Changing a nanobody against a GIY-YIG nuclease family protein

A phenylalanine projecting from a target helix sat at the centre of this site, with an arginine one turn away. The target was a GIY-YIG nuclease family protein from unclassified Betaproteobacteria, and the binder was a nanobody. All structures and binding effects described here came from computation, not experiment.

Target sequence: MLRGIVTARSLMSITSASIPFTESLIANAPQAPGVFALWAGGGIVYYGRAMTIRIALDEQLRARMLSGERVSGCSWEVAADPEQRQRELMFGYLAAHQRMPLWNDPQRLPTC

Starting nanobody: EVQLVESGGGLVQAGGSLRLSCVASGITLGDNIVAWYRQPPGNERDWVATIFERRTAYADSVKGRFTVSRDNAKNTLYLQMNSLEPEDTATYYCWDADGPIWGQGTLVTVSS

Structure prediction before any mutation:
Amino acid sequence: MLRGIVTARSLMSITSASIPFTESLIANAPQAPGVFALWAGGGIVYYGRAMTIRIALDEQLRARMLSGERVSGCSWEVAADPEQRQRELMFGYLAAHQRMPLWNDPQRLPTC
Amino acid sequence: EVQLVESGGGLVQAGGSLRLSCVASGITLGDNIVAWYRQPPGNERDWVATIFERRTAYADSVKGRFTVSRDNAKNTLYLQMNSLEPEDTATYYCWDADGPIWGQGTLVTVSS
């Protein structure tokens, strides 16, 4: 059986490459449940979950336009259990970086 | 009502051990990312340890000395702290990602 370099879907990363975070490009995002990542400064700054990825990305785009925080890219992954998949990604990030992504950090979460 | 309550803190001499507990009510810890953070006097909260399912991760400063575990039957998170050092002095907080929610903290003071 092949044991060498076989890239299975990683528990630690979203499988798609990031794309620019623009209204026109996120219009292509799936109308399906799953997870997404926001990128800034060359790294992931947020993992989110959604029942509809495209709707969630539209909401994130608007929120970042209002806050002025720059997001350079996004990526996504369709997942039947978005909550579980988000947990896997956040745990993997925490294990690798010794901190949560900047915008998942419980000490940075916005007040309601 | 969702609540996390830490206990087990106290004064201990360097080289000693303590076991912290965090009892959850109104939320089930079993499938979540749950974590210990600590806040040294005059500083921000720092990540200490996390458990997700059967996987654990630790900050470099505590690896080999601290062990996080969970008892799902008691809905309780534990932190076993061995070989304590004065720099471990802090208020220790339990955190659950699904709230997100913080406990109120338990003070650990390590004397030299």

Numbering runs sequentially along each chain and follows no antibody scheme. In the starting model, target F91 was surrounded by binder I33 from CDR1 and T50, F52, R55 and A57 from CDR2. Target R87 formed a salt bridge with D98 in CDR3 and hydrogen bonds with binder N32 and the backbone of D31. The nanobody's framework lay against target L94, Q98, P106 and Q107. Each variant was made from the best design so far, the baseline, and compared with it.

Carrying E53D, the binder was predicted to bind much like the baseline. Binder E53 in CDR2 had hydrogen-bonded to target Q84, whereas aspartate, a methylene shorter, found no steady partner. That bond apparently contributed little, and the change was not kept.

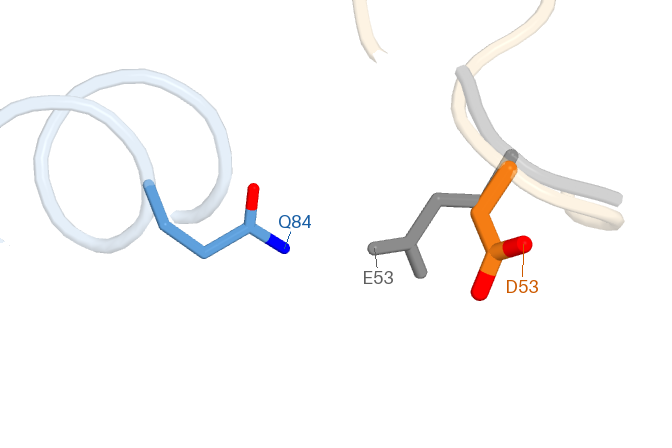
E53D is shown near target Q84, with the old side chain gray, the new one orange and the target residue blue. Here and below, any dashes link polar atoms that lie close in one sampled model; a bond that most other predictions lack is treated as absent in the text.

F52D+D98H seemed to diminish predicted affinity sharply. Binder F52 had rested against target R87, E88 and F91, while D98 paired with R87. The variant could not be placed reliably on the target. It put an acid near E88 and removed the acid facing R87, so either change could have been responsible.

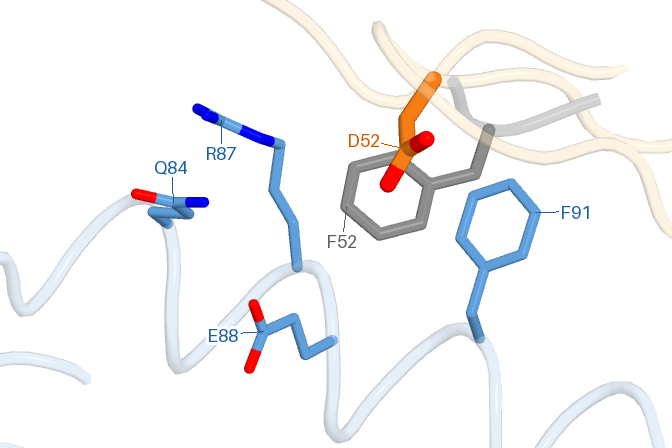
F52D is shown with target Q84, R87, E88 and F91.

For R55L+P100V, the computed call was that binding stayed flat. Leucine lay against target F91 as binder R55 had, suggesting that the arginine's aliphatic stem mattered more than its charge. In CDR3, P100 had made no lasting contact, and valine only grazed target L109 and P110. Neither change was retained.

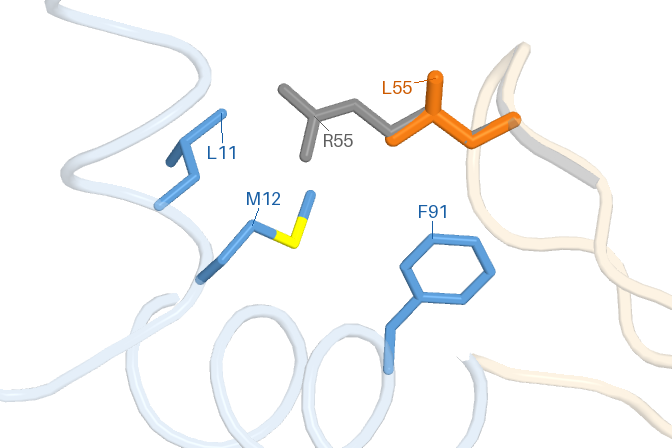
R55L is shown with target L11, M12 and F91.

With D98W, the nanobody was predicted to be a far weaker binder than the baseline. A bulky, neutral indole replaced the carboxylate that had paired with target R87, and no dependable binding mode emerged. This single change showed that position 98 was sensitive, although it did not separate loss of the salt bridge from crowding by the ring.

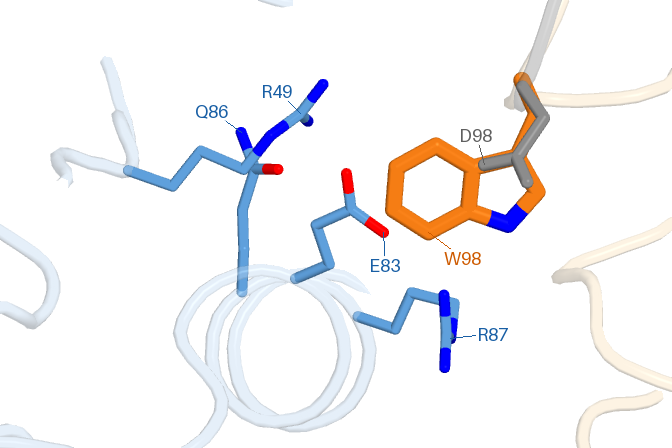
D98W is shown with target R49, E83, Q86 and R87.

T50P appeared to reduce modelled affinity greatly. Binder T50, at the start of CDR2, had packed against target F91 and L94, and with proline there the complex became uncertain. Proline lacks an amide hydrogen and restricts the backbone, so it may have distorted the strand leading into the loop.

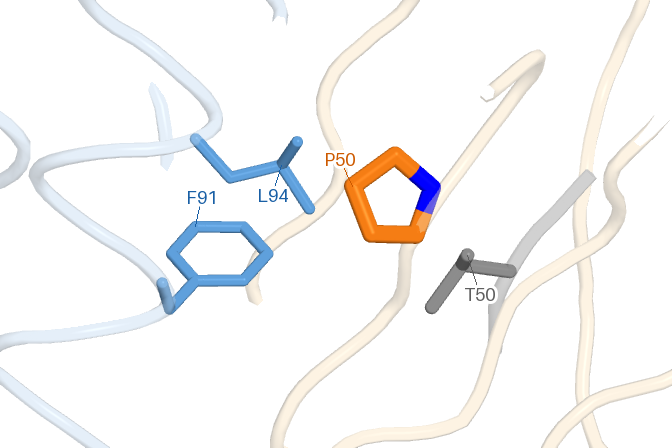
T50P is shown beside target F91 and L94.

The prediction for R55L+A57S was that binding went down. Both original residues had touched target F91, with A57 also meeting target A95, but the variant's contacts could not be assigned with confidence. Since R55L had been tolerated alongside P100V, suspicion fell on placing a serine hydroxyl in a nonpolar contact, though A57S was not tested alone.

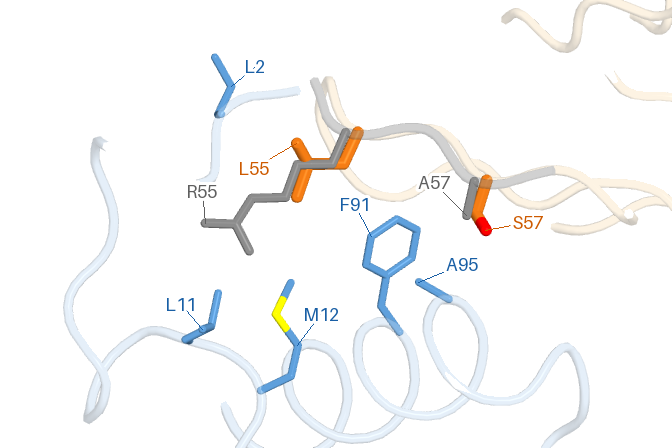
R55L+A57S is shown with target L2, L11, M12, F91 and A95.

Carrying F52Y+E53N, the binder was expected to be about as strong as the baseline. Tyrosine preserved the ring's packing against target R87, E88 and F91. Asparagine did not maintain the hydrogen bond to target Q84, and the bond from the binder's D31 backbone to R87 also disappeared. The preserved packing may have been enough, but the starting design remained the baseline.

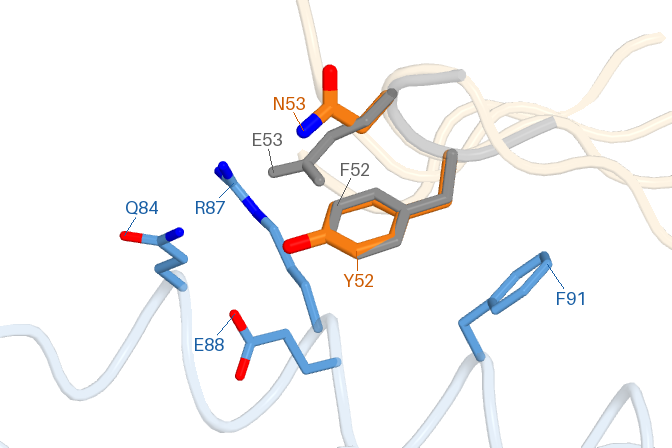
F52Y+E53N is shown with target Q84, R87, E88 and F91.

F52I+P100V seemed to cost a great deal of predicted affinity. Where binder F52 had lain along the target helix, there was now no trustworthy arrangement to inspect. P100V had been tolerated in another pairing, which made isoleucine the likelier cause. It is hydrophobic, but it branches at the beta carbon and may have put bulk too close to the backbone.

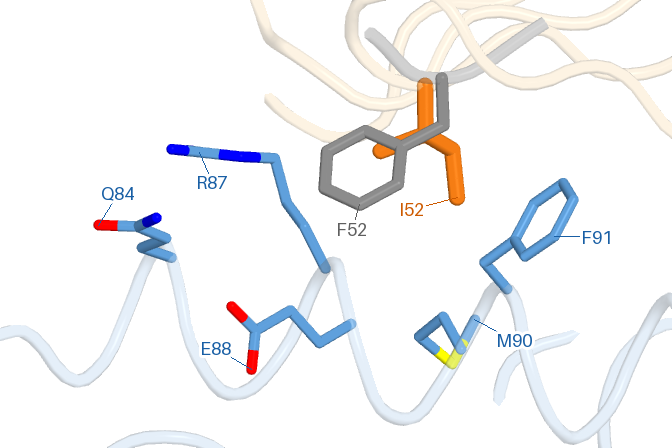
F52I is shown with target Q84, R87, E88, M90 and F91.

For W95Y, computed binding came out flat. Binder W95 in CDR3 had spanned target M100 and P106, while the smaller tyrosine reached only P106. Hydrogen bonds from the binder's D31 backbone to target R87 and from its D60 side chain to target Q98 were also lost. The contacts did not explain why this cost so little. Tryptophan stayed.

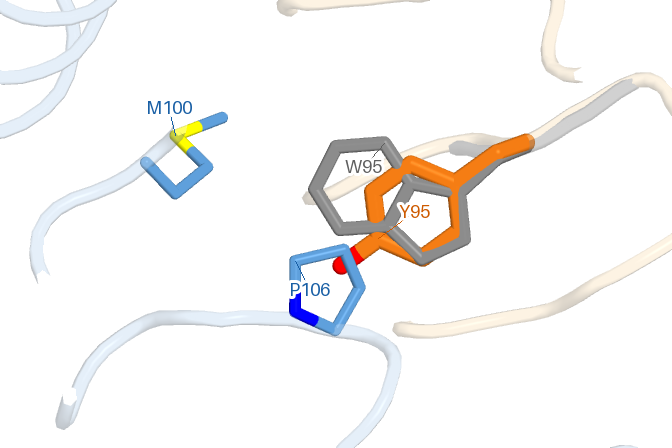
W95Y is shown beside target M100 and P106.

With D31H+F52L, the nanobody was predicted to be a stronger binder, and it became the baseline. H31 kept the backbone hydrogen bond to target R87, and L52 met R87, E88 and F91 as phenylalanine had. Side-chain hydrogen bonds from binder E53 to target Q84 and from binder D60 to target Q98 dropped out, so the contacts offered no clear reason for the gain. Leucine, which branches farther out than isoleucine, may have fitted the helix well, but the credit belonged to the pair.

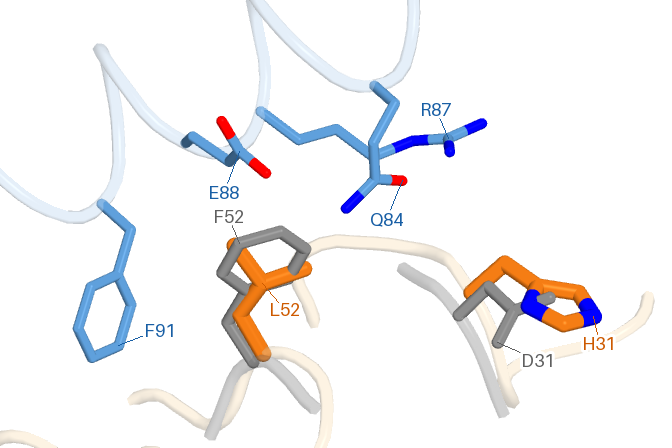
D31H+F52L is shown with target Q84, R87, E88 and F91.

R55K seemed to leave predicted affinity intact. Lysine rested on target F91 as arginine had, and binder W102 picked up contact with target Q107. This fitted the idea that position 55 mainly supplied a stretch of hydrocarbon beside the ring. The change was not carried forward.

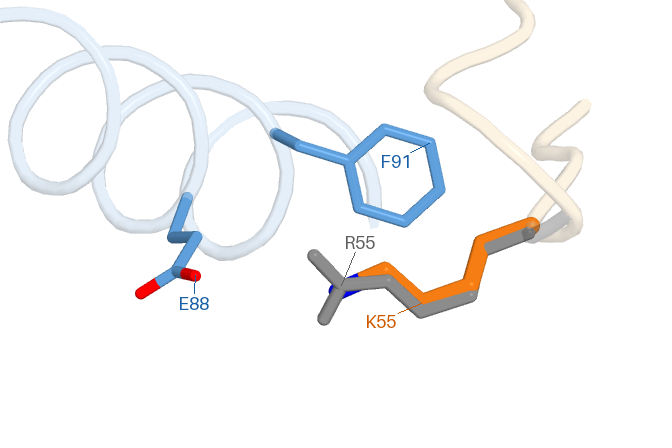
R55K is shown beside target E88 and F91.

The computed call on Y58L+A59Y was that binding held level. At this end of CDR2, position 58 only brushed target Q98 with either side chain, while Y59 packed against it more fully than alanine had. Binder E53 regained its bond to target Q84, but N32 lost its bond to target R87 and L52 its contact with target E88. Gains and losses may have cancelled, and the baseline stood.

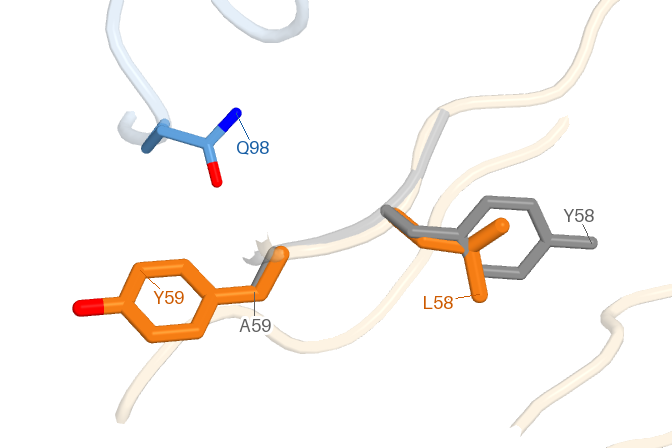
Y58L+A59Y is shown near target Q98, with the old binder laid onto the new pose.

Carrying N32V+L52I, the binder was predicted to be far weaker than the baseline. Valine could not offer the side-chain hydrogen bond that N32 had made to target R87, and isoleucine replaced the leucine lying against R87, E88 and F91. No convincing complex resulted. Isoleucine at 52 had again accompanied a large loss, consistent with a poor fit for beta branching, though again it came with another change.

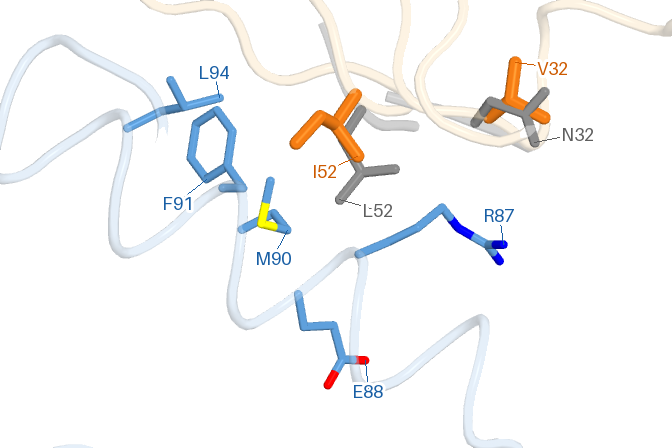
N32V+L52I is shown with target R87, E88, M90, F91 and L94.

I33Y+T56S appeared to diminish modelled affinity severely. Binder I33 had nestled among target R87, M90 and F91, whereas T56 in CDR2 scarcely reached F91. The variant's placement was too uncertain to read. A large phenol crowding the space at 33 was a plausible cause, although an effect of serine on the loop could not be excluded.

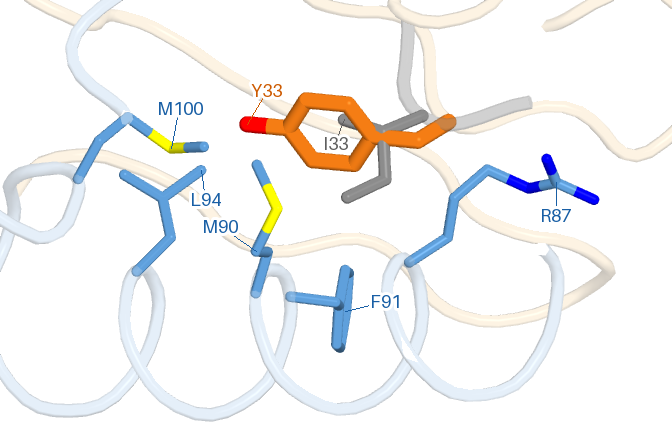
I33Y is shown with target R87, M90, F91, L94 and M100.

For I33L, the prediction was that binding went up. Leucine touched the same target residues, R87, M90 and F91, while farther away binder D60 regained its hydrogen bond to target Q98 and packed against it. The two isomers are alike in size and hydrophobicity, so the benefit probably came from shape, perhaps through a small shift in how the nanobody sat. L33 joined H31 and L52 in the baseline.

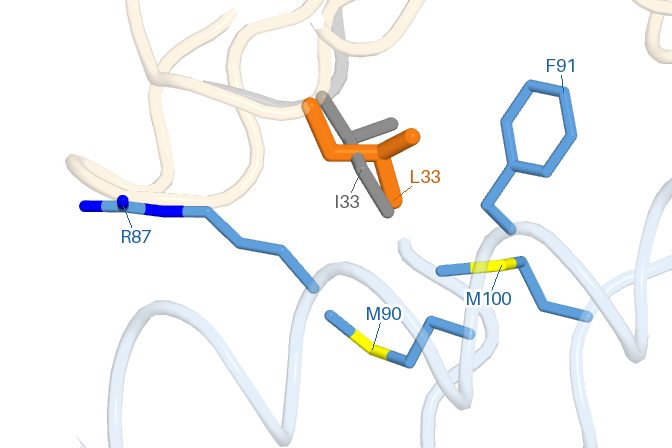
I33L is shown with target R87, M90, F91 and M100.

With N32H+T50I, the nanobody was expected to bind more strongly than the baseline. By this stage N32 only skimmed target R87, and histidine did the same. I50 kept threonine's contacts with target F91 and L94 but presented an entirely nonpolar surface, which plausibly suited them better. Binder D98 added packing against R87, and target Q98 gained a hydrogen bond to the binder's Y58 backbone while losing the one to the D60 side chain. Both changes were carried forward, their separate contributions unknown.

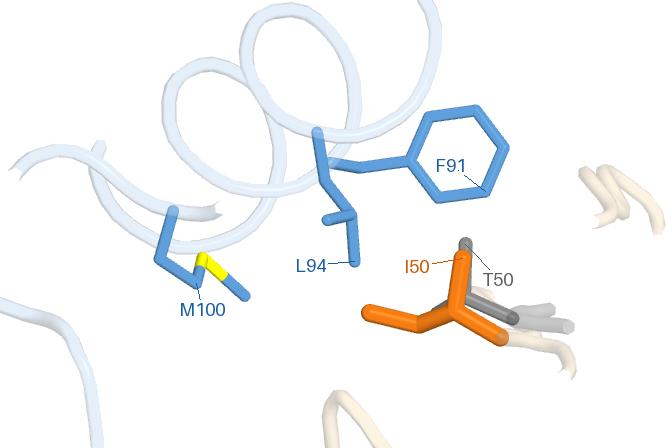
T50I is shown with target F91, L94 and M100.

E53D+R55K seemed to leave computed affinity where it was. Here D53 hydrogen-bonded to target Q84, which E53 had been only brushing, and K55 took over arginine's contact with target F91. Making the Q84 bond thus appeared to matter as little as losing it had earlier. Neither change was kept.

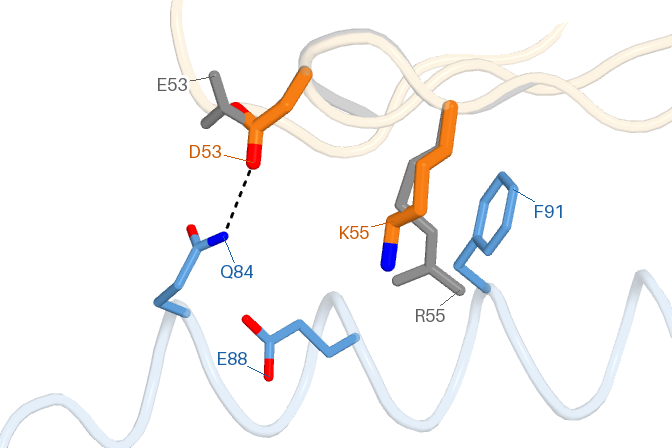
E53D+R55K is shown with target Q84, E88 and F91.

The call for I50V was that predicted binding stayed flat. Valine still met target F91 and L94, although the bond between the binder's Y58 backbone and target Q98 was lost. A slightly smaller aliphatic side chain apparently covered this patch adequately, and isoleucine remained in place.

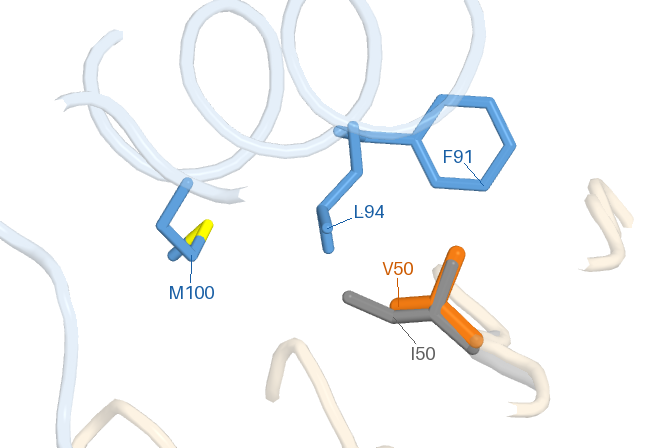
I50V is shown with target F91, L94 and M100.

The best design overall carried D31H+N32H+I33L+T50I+F52L. It was predicted to bind far better than the starting nanobody, and its interface was modelled with confidence.

Final nanobody: EVQLVESGGGLVQAGGSLRLSCVASGITLGHHLVAWYRQPPGNERDWVAIILERRTAYADSVKGRFTVSRDNAKNTLYLQMNSLEPEDTATYYCWDADGPIWGQGTLVTVSS

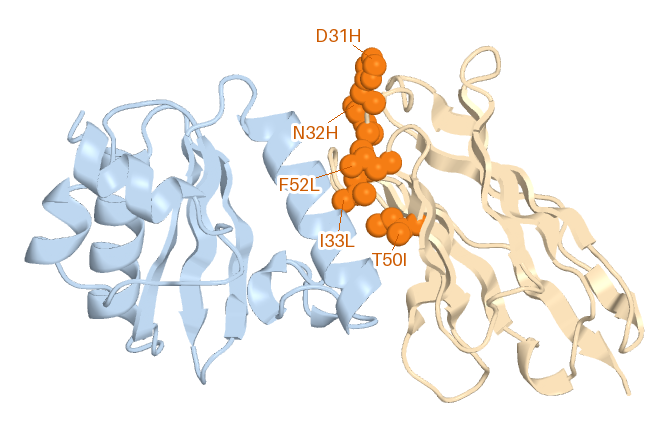
The whole final complex is shown with the target pale blue, the binder pale orange and the side chains that differ from the start as orange spheres.

What the predictions favored against this target was well-shaped aliphatic packing around F91 and its helical neighbours. That meant leucine at binder position 33, isoleucine or valine at 50, and leucine at 52, where aromatic rings were also accommodated. Alanine at 57 and a side chain with a hydrocarbon stretch at 55 completed the patch. Target R87 was best served by the salt bridge from binder D98, with a backbone hydrogen bond from position 31. The histidines at 31 and 32 arrived in improving pairs, so their own value was unresolved. Beyond that patch, binder Y37, R45, W47, W95 and W102 covered target L94, Q98, M100, P106 and Q107, and the backbones of Y58 and D60 held Q98.

The predictions argued most directly against proline at 50 and tryptophan in place of the acid at 98. From paired changes, they also cautioned against aspartate or isoleucine at 52, tyrosine at 33 and serine at 57. Hydrogen bonds at the rim, to target Q84 and Q98, came and went without tracking the outcome, so the modelled advantage seemed to lie in refining the fit around F91 while keeping R87 paired.